The target was a conserved phage C-terminal domain-containing protein from Achromobacter marplatensis.

Target sequence: MSGKPDVDPAEEPKSKPVKATNAQAREILAYLNARTGCDYRDVESNLSLIRARIDEGYSVQEVKAVIDDREAKWRGNDKMWPYMRPETLFGARKFSGYVGQVKPTAPGAGWWIKAGFGTPFEAENAGCSEKT

Starting minibinder sequence: MSKEKSKEEFEKEIKKRAREIIKKLSSEEKKRYKYLSKKYNESPKNLTIEEKYEYFNIDTALDILNGADPLEEYQILVENLEKLKEEYKKENQ

Structure prediction before any mutation:
């Protein structure tokens, strides 16, 4: 699914709704704003960075995982916190390196996936928590 | 065995190089970095290989001086430069 043009020769209107789109980019931007408390605007300079990463084959969930990983590493670091921004996170230079630092989510370890969410943050915002 | 001291010494070397890179920048070179940064973030294709090399080194140094983890930034830079070498080979095949 990795953003490669894999198949919408599906001929009929039963095609899947989502590809590397502005809607995906807006979802990711809103996620960044929620994690940081910032108000990064819905403008082409931000959206194009995010779309480019999706076009390279990264899923929406992988991009959100980068946000989560950087938030965890940079939260409380006053020098790095300002770098929680689209230019730094989603720019072509560093994004693949950030992805490489994200721990893979094993199916059995991802309680938020079981709860129907793409990240733990989203699950917690919906009132879910790790199963005890 | 490899110890925290050896890692710490490597981090010090990385930070020292970052300081020297930035210390040598004139006002004109700082303006050039801003220009390269803007063009790169619009599209990586807007920079030549040499301009990318210049931008990657300065941007890495600035991030380290602003508090980024030196080892992590060094690894990212290495990956950037390896991809740049591959790009150079394609252009010169």
């Amino acid at each position: 699914m990795s953003g490669k043009p894999d198949v919408d020769p599906a001929e009929e209107p039963k095609s899947k709704p989502v590809k590397a789109t502005n809607a995906q980019a807006r979802e990711i931007l809103a996620y960044l704003n929620a994690r940081t408390g910032c108000d990064y605007r819905d403008v082409e300079s931000n959206l194009s960075l995010i779309r480019a990463r999706i076009d390279e084959g990264y899923s929406v969930q992988e991009v959100k995982a980068v946000i989560d990983d950087r938030e965890a590493k940079w939260r409380g670091n006053d020098k790095m916190w300002p770098y929680m921004r689209p230019e730094t996170l989603f720019g072509a230079r560093k994004f693949s390196g950030y992805v490489g630092q994200v721990k893979p989510t094993a199916p059995g370890a991802g309680w938020w996936i079981k709860a129907g969410f793409g990240t733990p943050f989203e699950a917690e915002n919906a009132g879910c928590s790790e199963k005890t | 065995m490899s110890k925290e001291k050896s890692k710490e010494e490597f981090e010090k070397e990385i930070k020292k190089r970052a300081r020297e890179i930035i210390k040598k920048l004139s006002s004109e070179e700082k303006k050039r970095y801003k220009y390269l940064s803007k063009k790169y973030n619009e599209s990586p294709k807007n920079l030549t290989i040499e301009e990318k090399y210049e931008y990657f080194n300065i941007d890495t140094a600035l991030d380290i001086l602003n508090g980024a983890d030196p080892l992590e930034e060094y690894q990212i830079l290495v990956e950037n430069l390896e991809k740049l070498k591959e790009e150079y080979k394609k252009e010169n095949q």

All structures and effects on binding here were a prediction model's best guesses, not measurements.

The first mutant, D63S, was predicted to be affinity-neutral. Asp63, in the binder's third helix, had formed salt bridges with the target's Arg93 and Lys94, whereas serine hydrogen-bonded to Lys94. New contacts from binder Asn41 and Pro44 may have offset the lost charge pairing. The starting design remained the template.

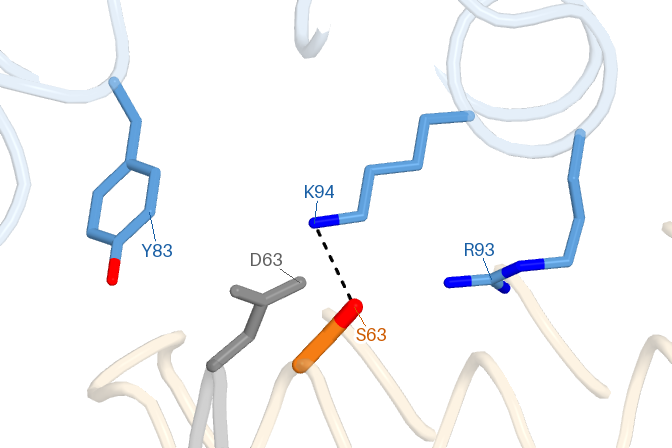
D63S near target Tyr83, Arg93 and Lys94, with the old side chain in gray, the new one in orange and target residues in blue. Here and below, any dashes link polar atoms that lie close in one sampled model; some don't hold up in repeat predictions, and the text doesn't count them.

With R17K introduced, the modelled binder became neither tighter nor weaker. This position in the first helix made no lasting contact with the target as either arginine or lysine, and the swap preserved the charge. It was not kept.

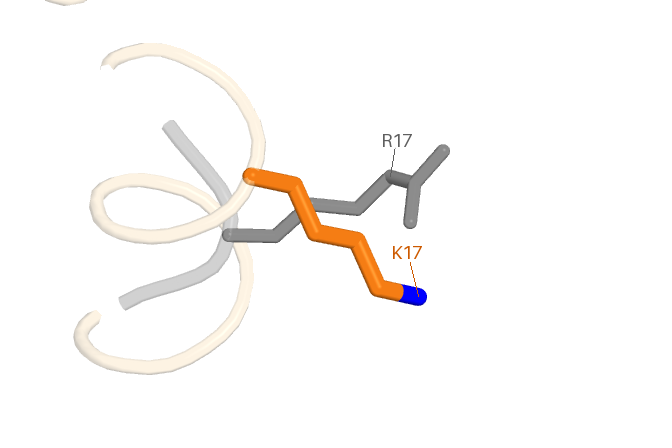
R17K, with no target residue close enough to be drawn.

A68M was predicted to bind far more tightly than the template. Ala68, in the loop between the binder's third and fourth helices, had touched only target Met80. Methionine reached Trp74, Tyr83, Thr88 and Lys94 as well, its long, flexible, nonpolar side chain presumably filling space that a methyl group had left empty. Binder Asn41 also gained contacts with target Leu49, Arg53 and Ala92. This mutant became the template.

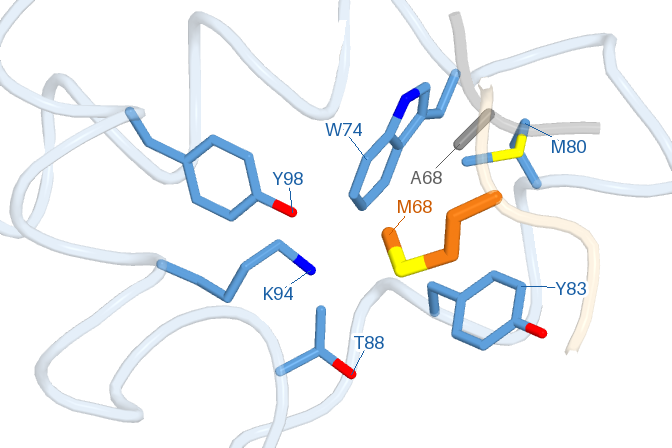
A68M among target Trp74, Met80, Tyr83, Thr88, Lys94 and Tyr98.

E42M came out as affinity-neutral in the model. Glutamate and methionine both merely grazed the target's Ala52 from the binder's second helix, so there was apparently little surface for a greasier side chain to bury. Glu42 stayed.

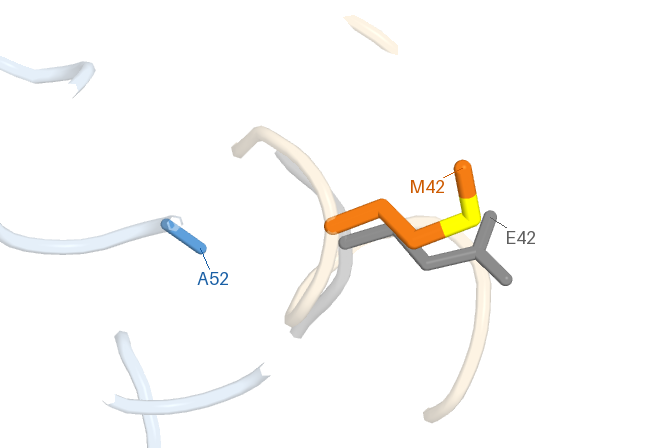
E42M beside target Ala52.

Once E72N was introduced, the binder was predicted to be much weaker. Glu72, in the fourth helix, had formed a salt bridge with target Arg70. The shorter, neutral asparagine hydrogen-bonded to target Gln101 instead, which seemed a poor substitute for the charge pair.

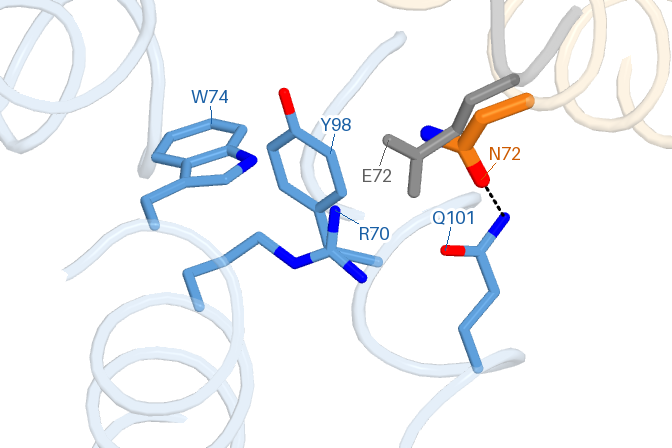
E72N with target Arg70, Trp74, Tyr98 and Gln101.

K83L was computed to be far looser than the template. The binder's Lys83, farther along the fourth helix, had donated a hydrogen bond to target Ser96. Leucine could not do so and found no stable partner. Binder Asn41 also lost target Leu49 and Arg53, and Met68 lost Lys94, so the cost may have extended well beyond the local bond.

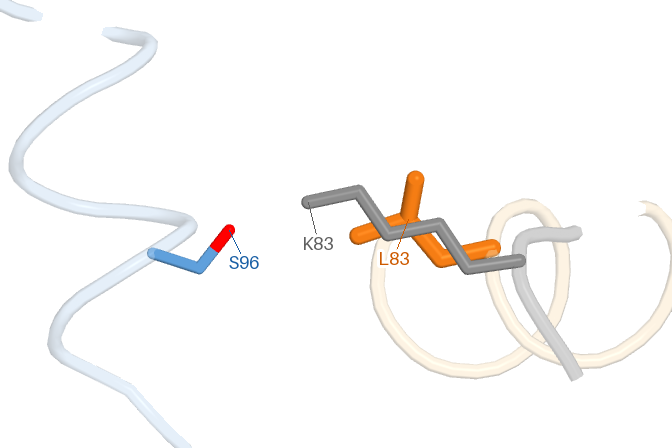
K83L beside target Ser96.

In the modelled complex, N80E was strongly affinity-reducing. The binder's Asn80, in the fourth helix, had lain against target Arg93 and hydrogen-bonded to it. Glutamate made a salt bridge instead, but the packing disappeared, as did binder Asn41's contacts with target Leu49, Arg53 and Ala92. Arg93 already had an acidic partner in binder Asp59, and another may have added too little to pay for the rearrangement.

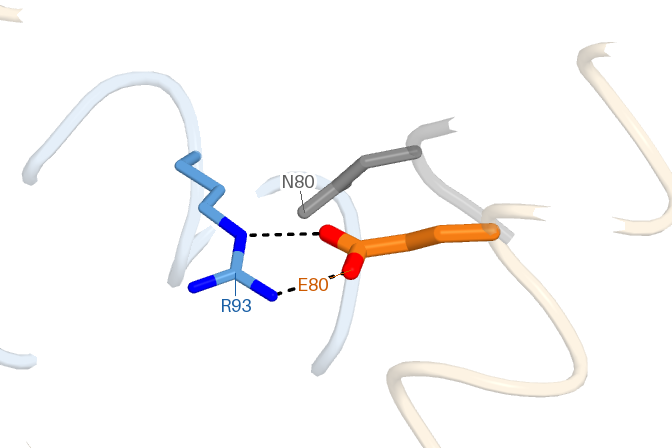
N80E beside target Arg93.

N41L left the binder neither tighter nor weaker in the prediction. Asn41, in the second helix, had touched target Leu49 and made hydrogen bonds to Arg53, through its own backbone, and to the backbone of Ala92. Leucine lost those bonds but rested against Leu49 and Glu87, apparently an even trade of polar contacts for packing. Asn41 was retained.

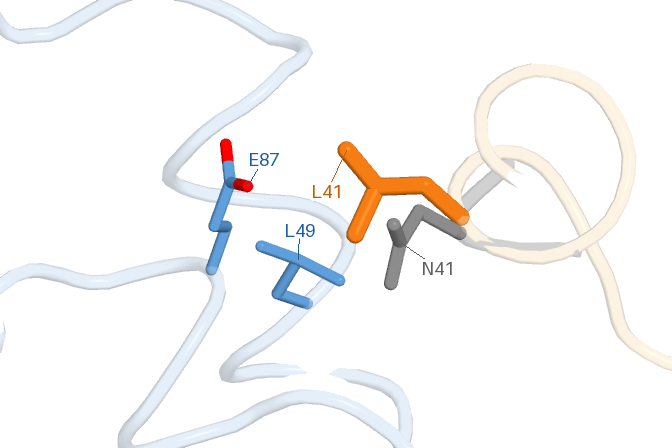
N41L near target Leu49 and Glu87, with the old binder laid onto the new pose.

M68G was expected to be looser than the template. Without a side chain, the loop position only brushed target Met80 and gave up Trp74, Tyr83, Thr88 and Lys94. The binder Asn41 contacts that had arrived with methionine vanished too, supporting the idea that filling this site helped seat the whole binder.

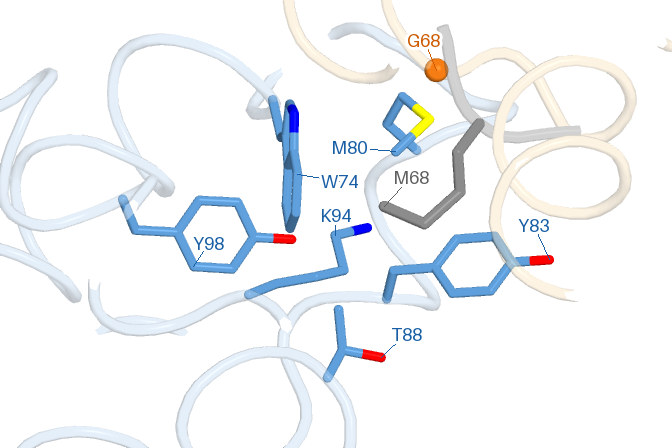
M68G among target Trp74, Met80, Tyr83, Thr88, Lys94 and Tyr98.

F56Q was an affinity-reducing swap in the model. The binder's Phe56, in the third helix, had lain against target Arg93, and aromatic rings are good partners for arginine's flat, charged head. Glutamine still touched Arg93, but binder Asn80 lost its hold on that residue and Lys83 lost target Ser96. The ring may have helped position the arginine for its other partners.

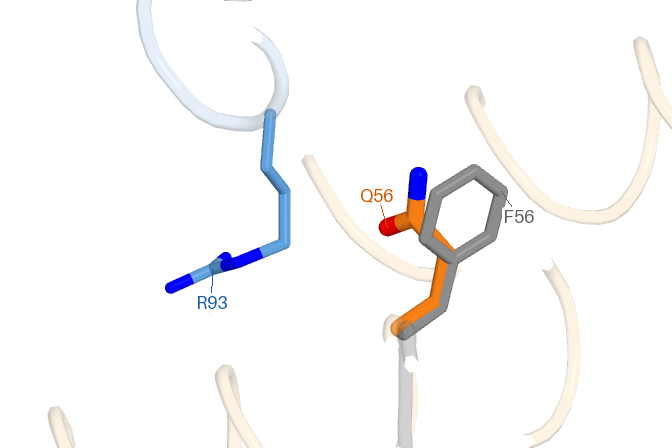
F56Q beside target Arg93, with the old binder laid onto the new pose.

With Y40L, the modelled binder became much weaker. Tyr40, in the second helix, had covered both Ala92 and Arg93 of the target, while leucine reached only Ala92. Hydrophobicity alone did not seem enough where a longer, flatter side chain could meet the arginine.

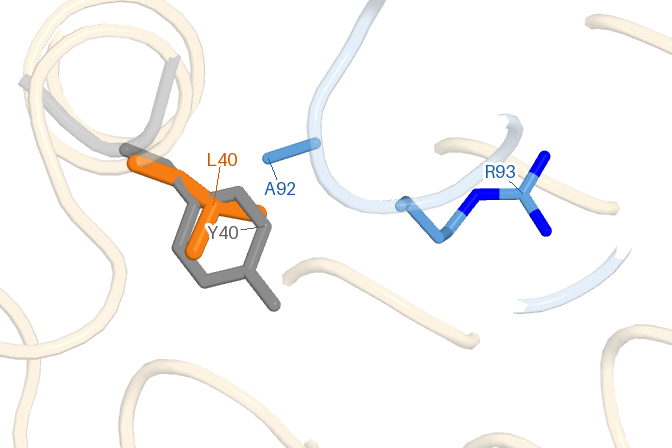
Y40L with target Ala92 and Arg93.

F56N was predicted to be looser than the template. Like glutamine, asparagine stayed in touch with target Arg93, yet the same contacts broke, from binder Asn80 to Arg93 and from Lys83 to Ser96. With amides of different lengths behaving alike, the missing ring was the likelier cause.

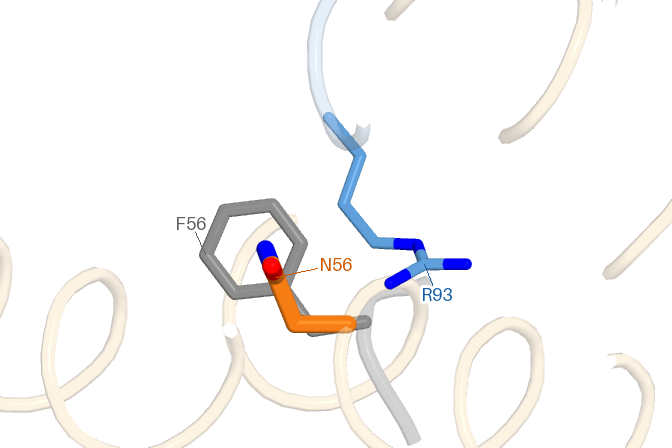
F56N beside target Arg93.

I76K sharply reduced the computed affinity. Ile76, in the binder's fourth helix, had nestled against target Lys94, Gly97 and Tyr98, whereas lysine hardly reached Gly97. The salt bridges from binder Glu72 to target Arg70 and from Glu73 to Lys94 also broke. A charged side chain probably suited this close-fitting patch poorly.

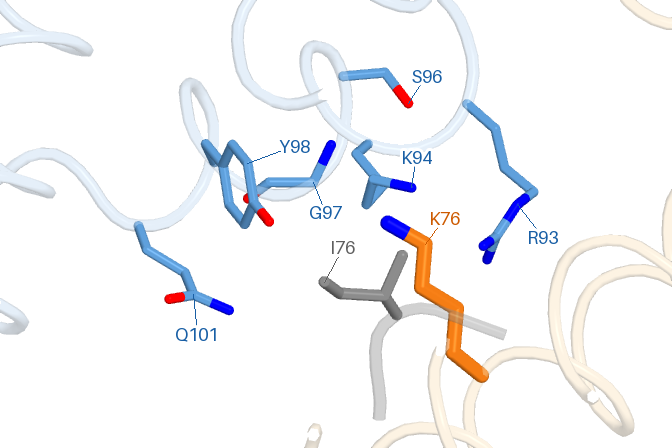
I76K among target Arg93, Lys94, Ser96, Gly97, Tyr98 and Gln101.

Once I76E was introduced, the binder was predicted to be far weaker. Glutamate formed a salt bridge with target Lys94 but abandoned Gly97 and Tyr98, while binder Glu72 again lost Arg70 and Asn80 lost its hydrogen bond to Arg93. Since either charge was costly, the position seemed to need nonpolar packing.

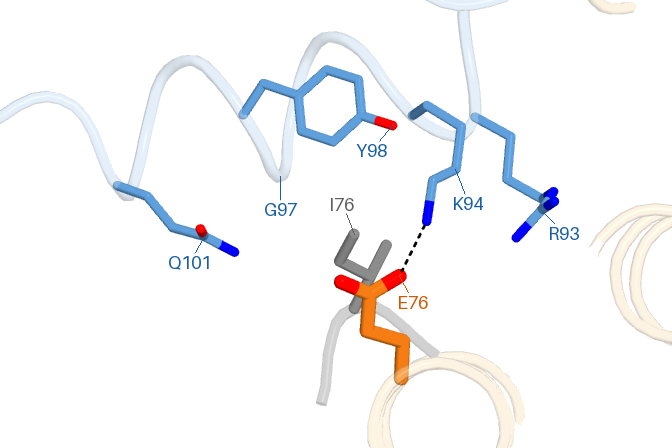
I76E among target Arg93, Lys94, Gly97, Tyr98 and Gln101.

T60H was indistinguishable from the template in predicted binding. Thr60, in the third helix, had hydrogen-bonded to target Arg93, which histidine only skimmed. Binder Glu73 also lost target Lys94, but new hydrogen bonds from Glu72, Asn80 and Lys83 to the target may have compensated. Threonine was kept.

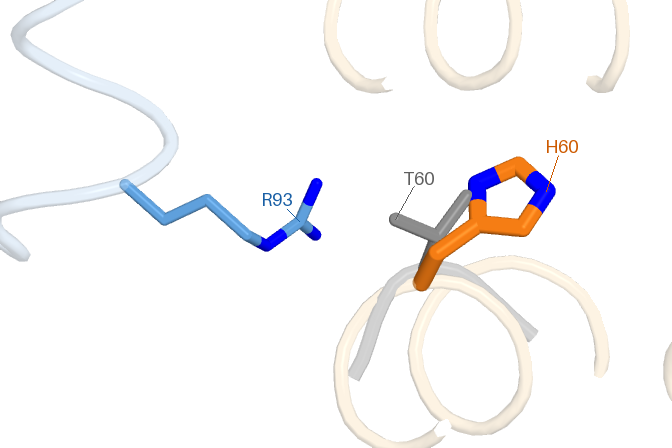
T60H beside target Arg93.

For the modelled complex, Y40S was a strongly affinity-reducing change. Serine kept a hydroxyl but made none of tyrosine's contacts with target Ala92 and Arg93, and neighboring binder Asn41 lost its hydrogen bonds to Arg53 and Ala92. Together with the leucine result, this pointed to the ring's size and shape as what mattered.

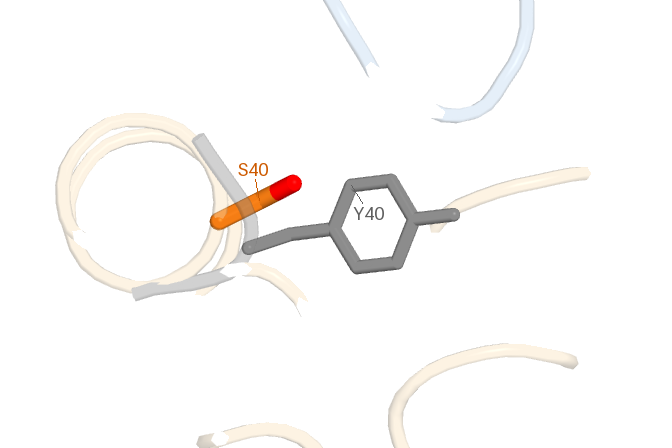
Y40S, with the old binder laid onto the new pose and no target residue close enough to be drawn.

With P44A, the binder became weaker in the prediction. Pro44, in the loop after the second helix, had rested against the target's Glu56. Alanine replaced this with a hydrogen bond from its backbone, and binder Met68 lost target Lys94. Proline's packing or its stiffening of the loop may have been worth more than that bond.

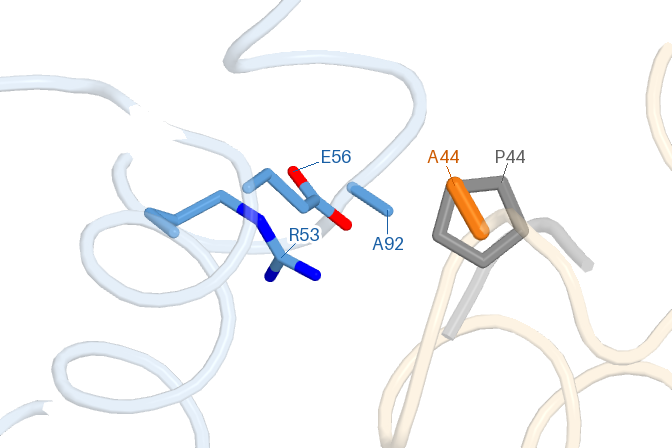
P44A near target Arg53, Glu56 and Ala92.

D63S, this time on the template carrying Met68, was predicted to bind more tightly. Serine replaced aspartate's salt bridges with hydrogen bonds to both Arg93 and Lys94 of the target. Binder Asp59 gained a salt bridge with Lys94, while Glu73 lost its own. A small, neutral residue may have relieved crowding among the binder's acids, though the contacts did not fully explain why the same swap had been neutral alongside Ala68. It was carried forward.

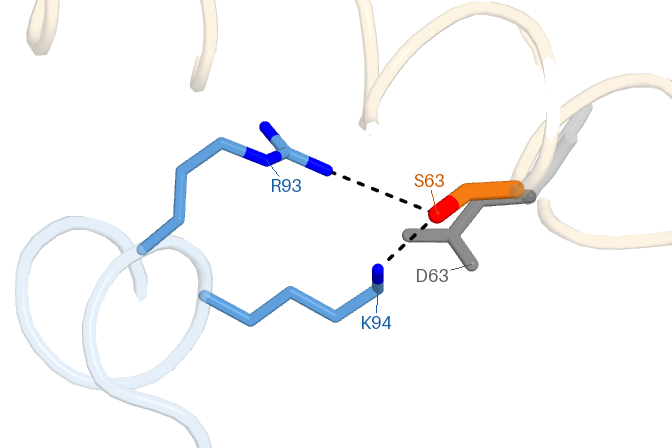
D63S beside target Arg93 and Lys94.

The best design was therefore D63S+A68M, predicted to bind far better than the starting binder, with a confidently modelled interface.

Final sequence: MSKEKSKEEFEKEIKKRAREIIKKLSSEEKKRYKYLSKKYNESPKNLTIEEKYEYFNIDTALSILNGMDPLEEYQILVENLEKLKEEYKKENQ

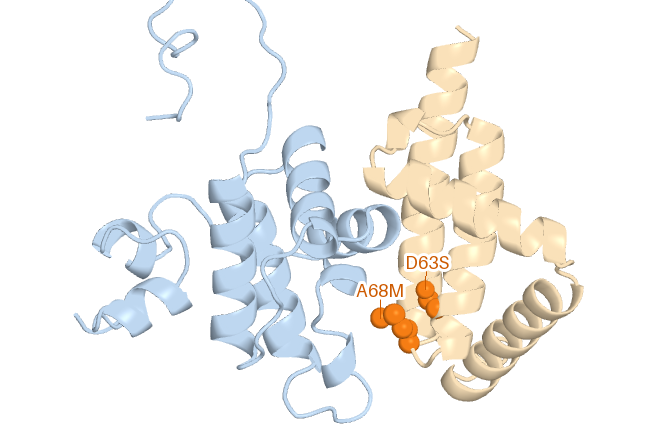
The final complex, with the target in pale blue, the binder in pale orange and the side chains at positions 63 and 68 as orange spheres.

Overall, the predictions favored a binder built around the target's Arg93 and Lys94. They preferred aromatic rings against Arg93 at binder positions 40 and 56, and a neutral amide at 80. Asp59 paired with both basic residues in the final model, and a small hydroxyl suited position 63 once Met68 was present. The largest predicted gain came from a long nonpolar side chain at 68, reaching target Trp74, Met80, Tyr83 and Thr88. The models also favored a hydrophobic residue at 76 against Gly97 and Tyr98, an acid at 72 facing Arg70, and proline at 44 beside Glu56. Lysine was preferred to leucine at 83, although its bond to target Ser96 did not persist in the final model. Binder positions 17, 41, 42 and 60 tolerated the swaps tried.

The predictions argued against removing the rings at 40 and 56, shrinking 68, neutralizing 72, or placing either charge at 76. Although this face of the target was rich in basic residues, acids at 76 and 80 each gained a salt bridge at the expense of close packing, and both were predicted to bind far worse.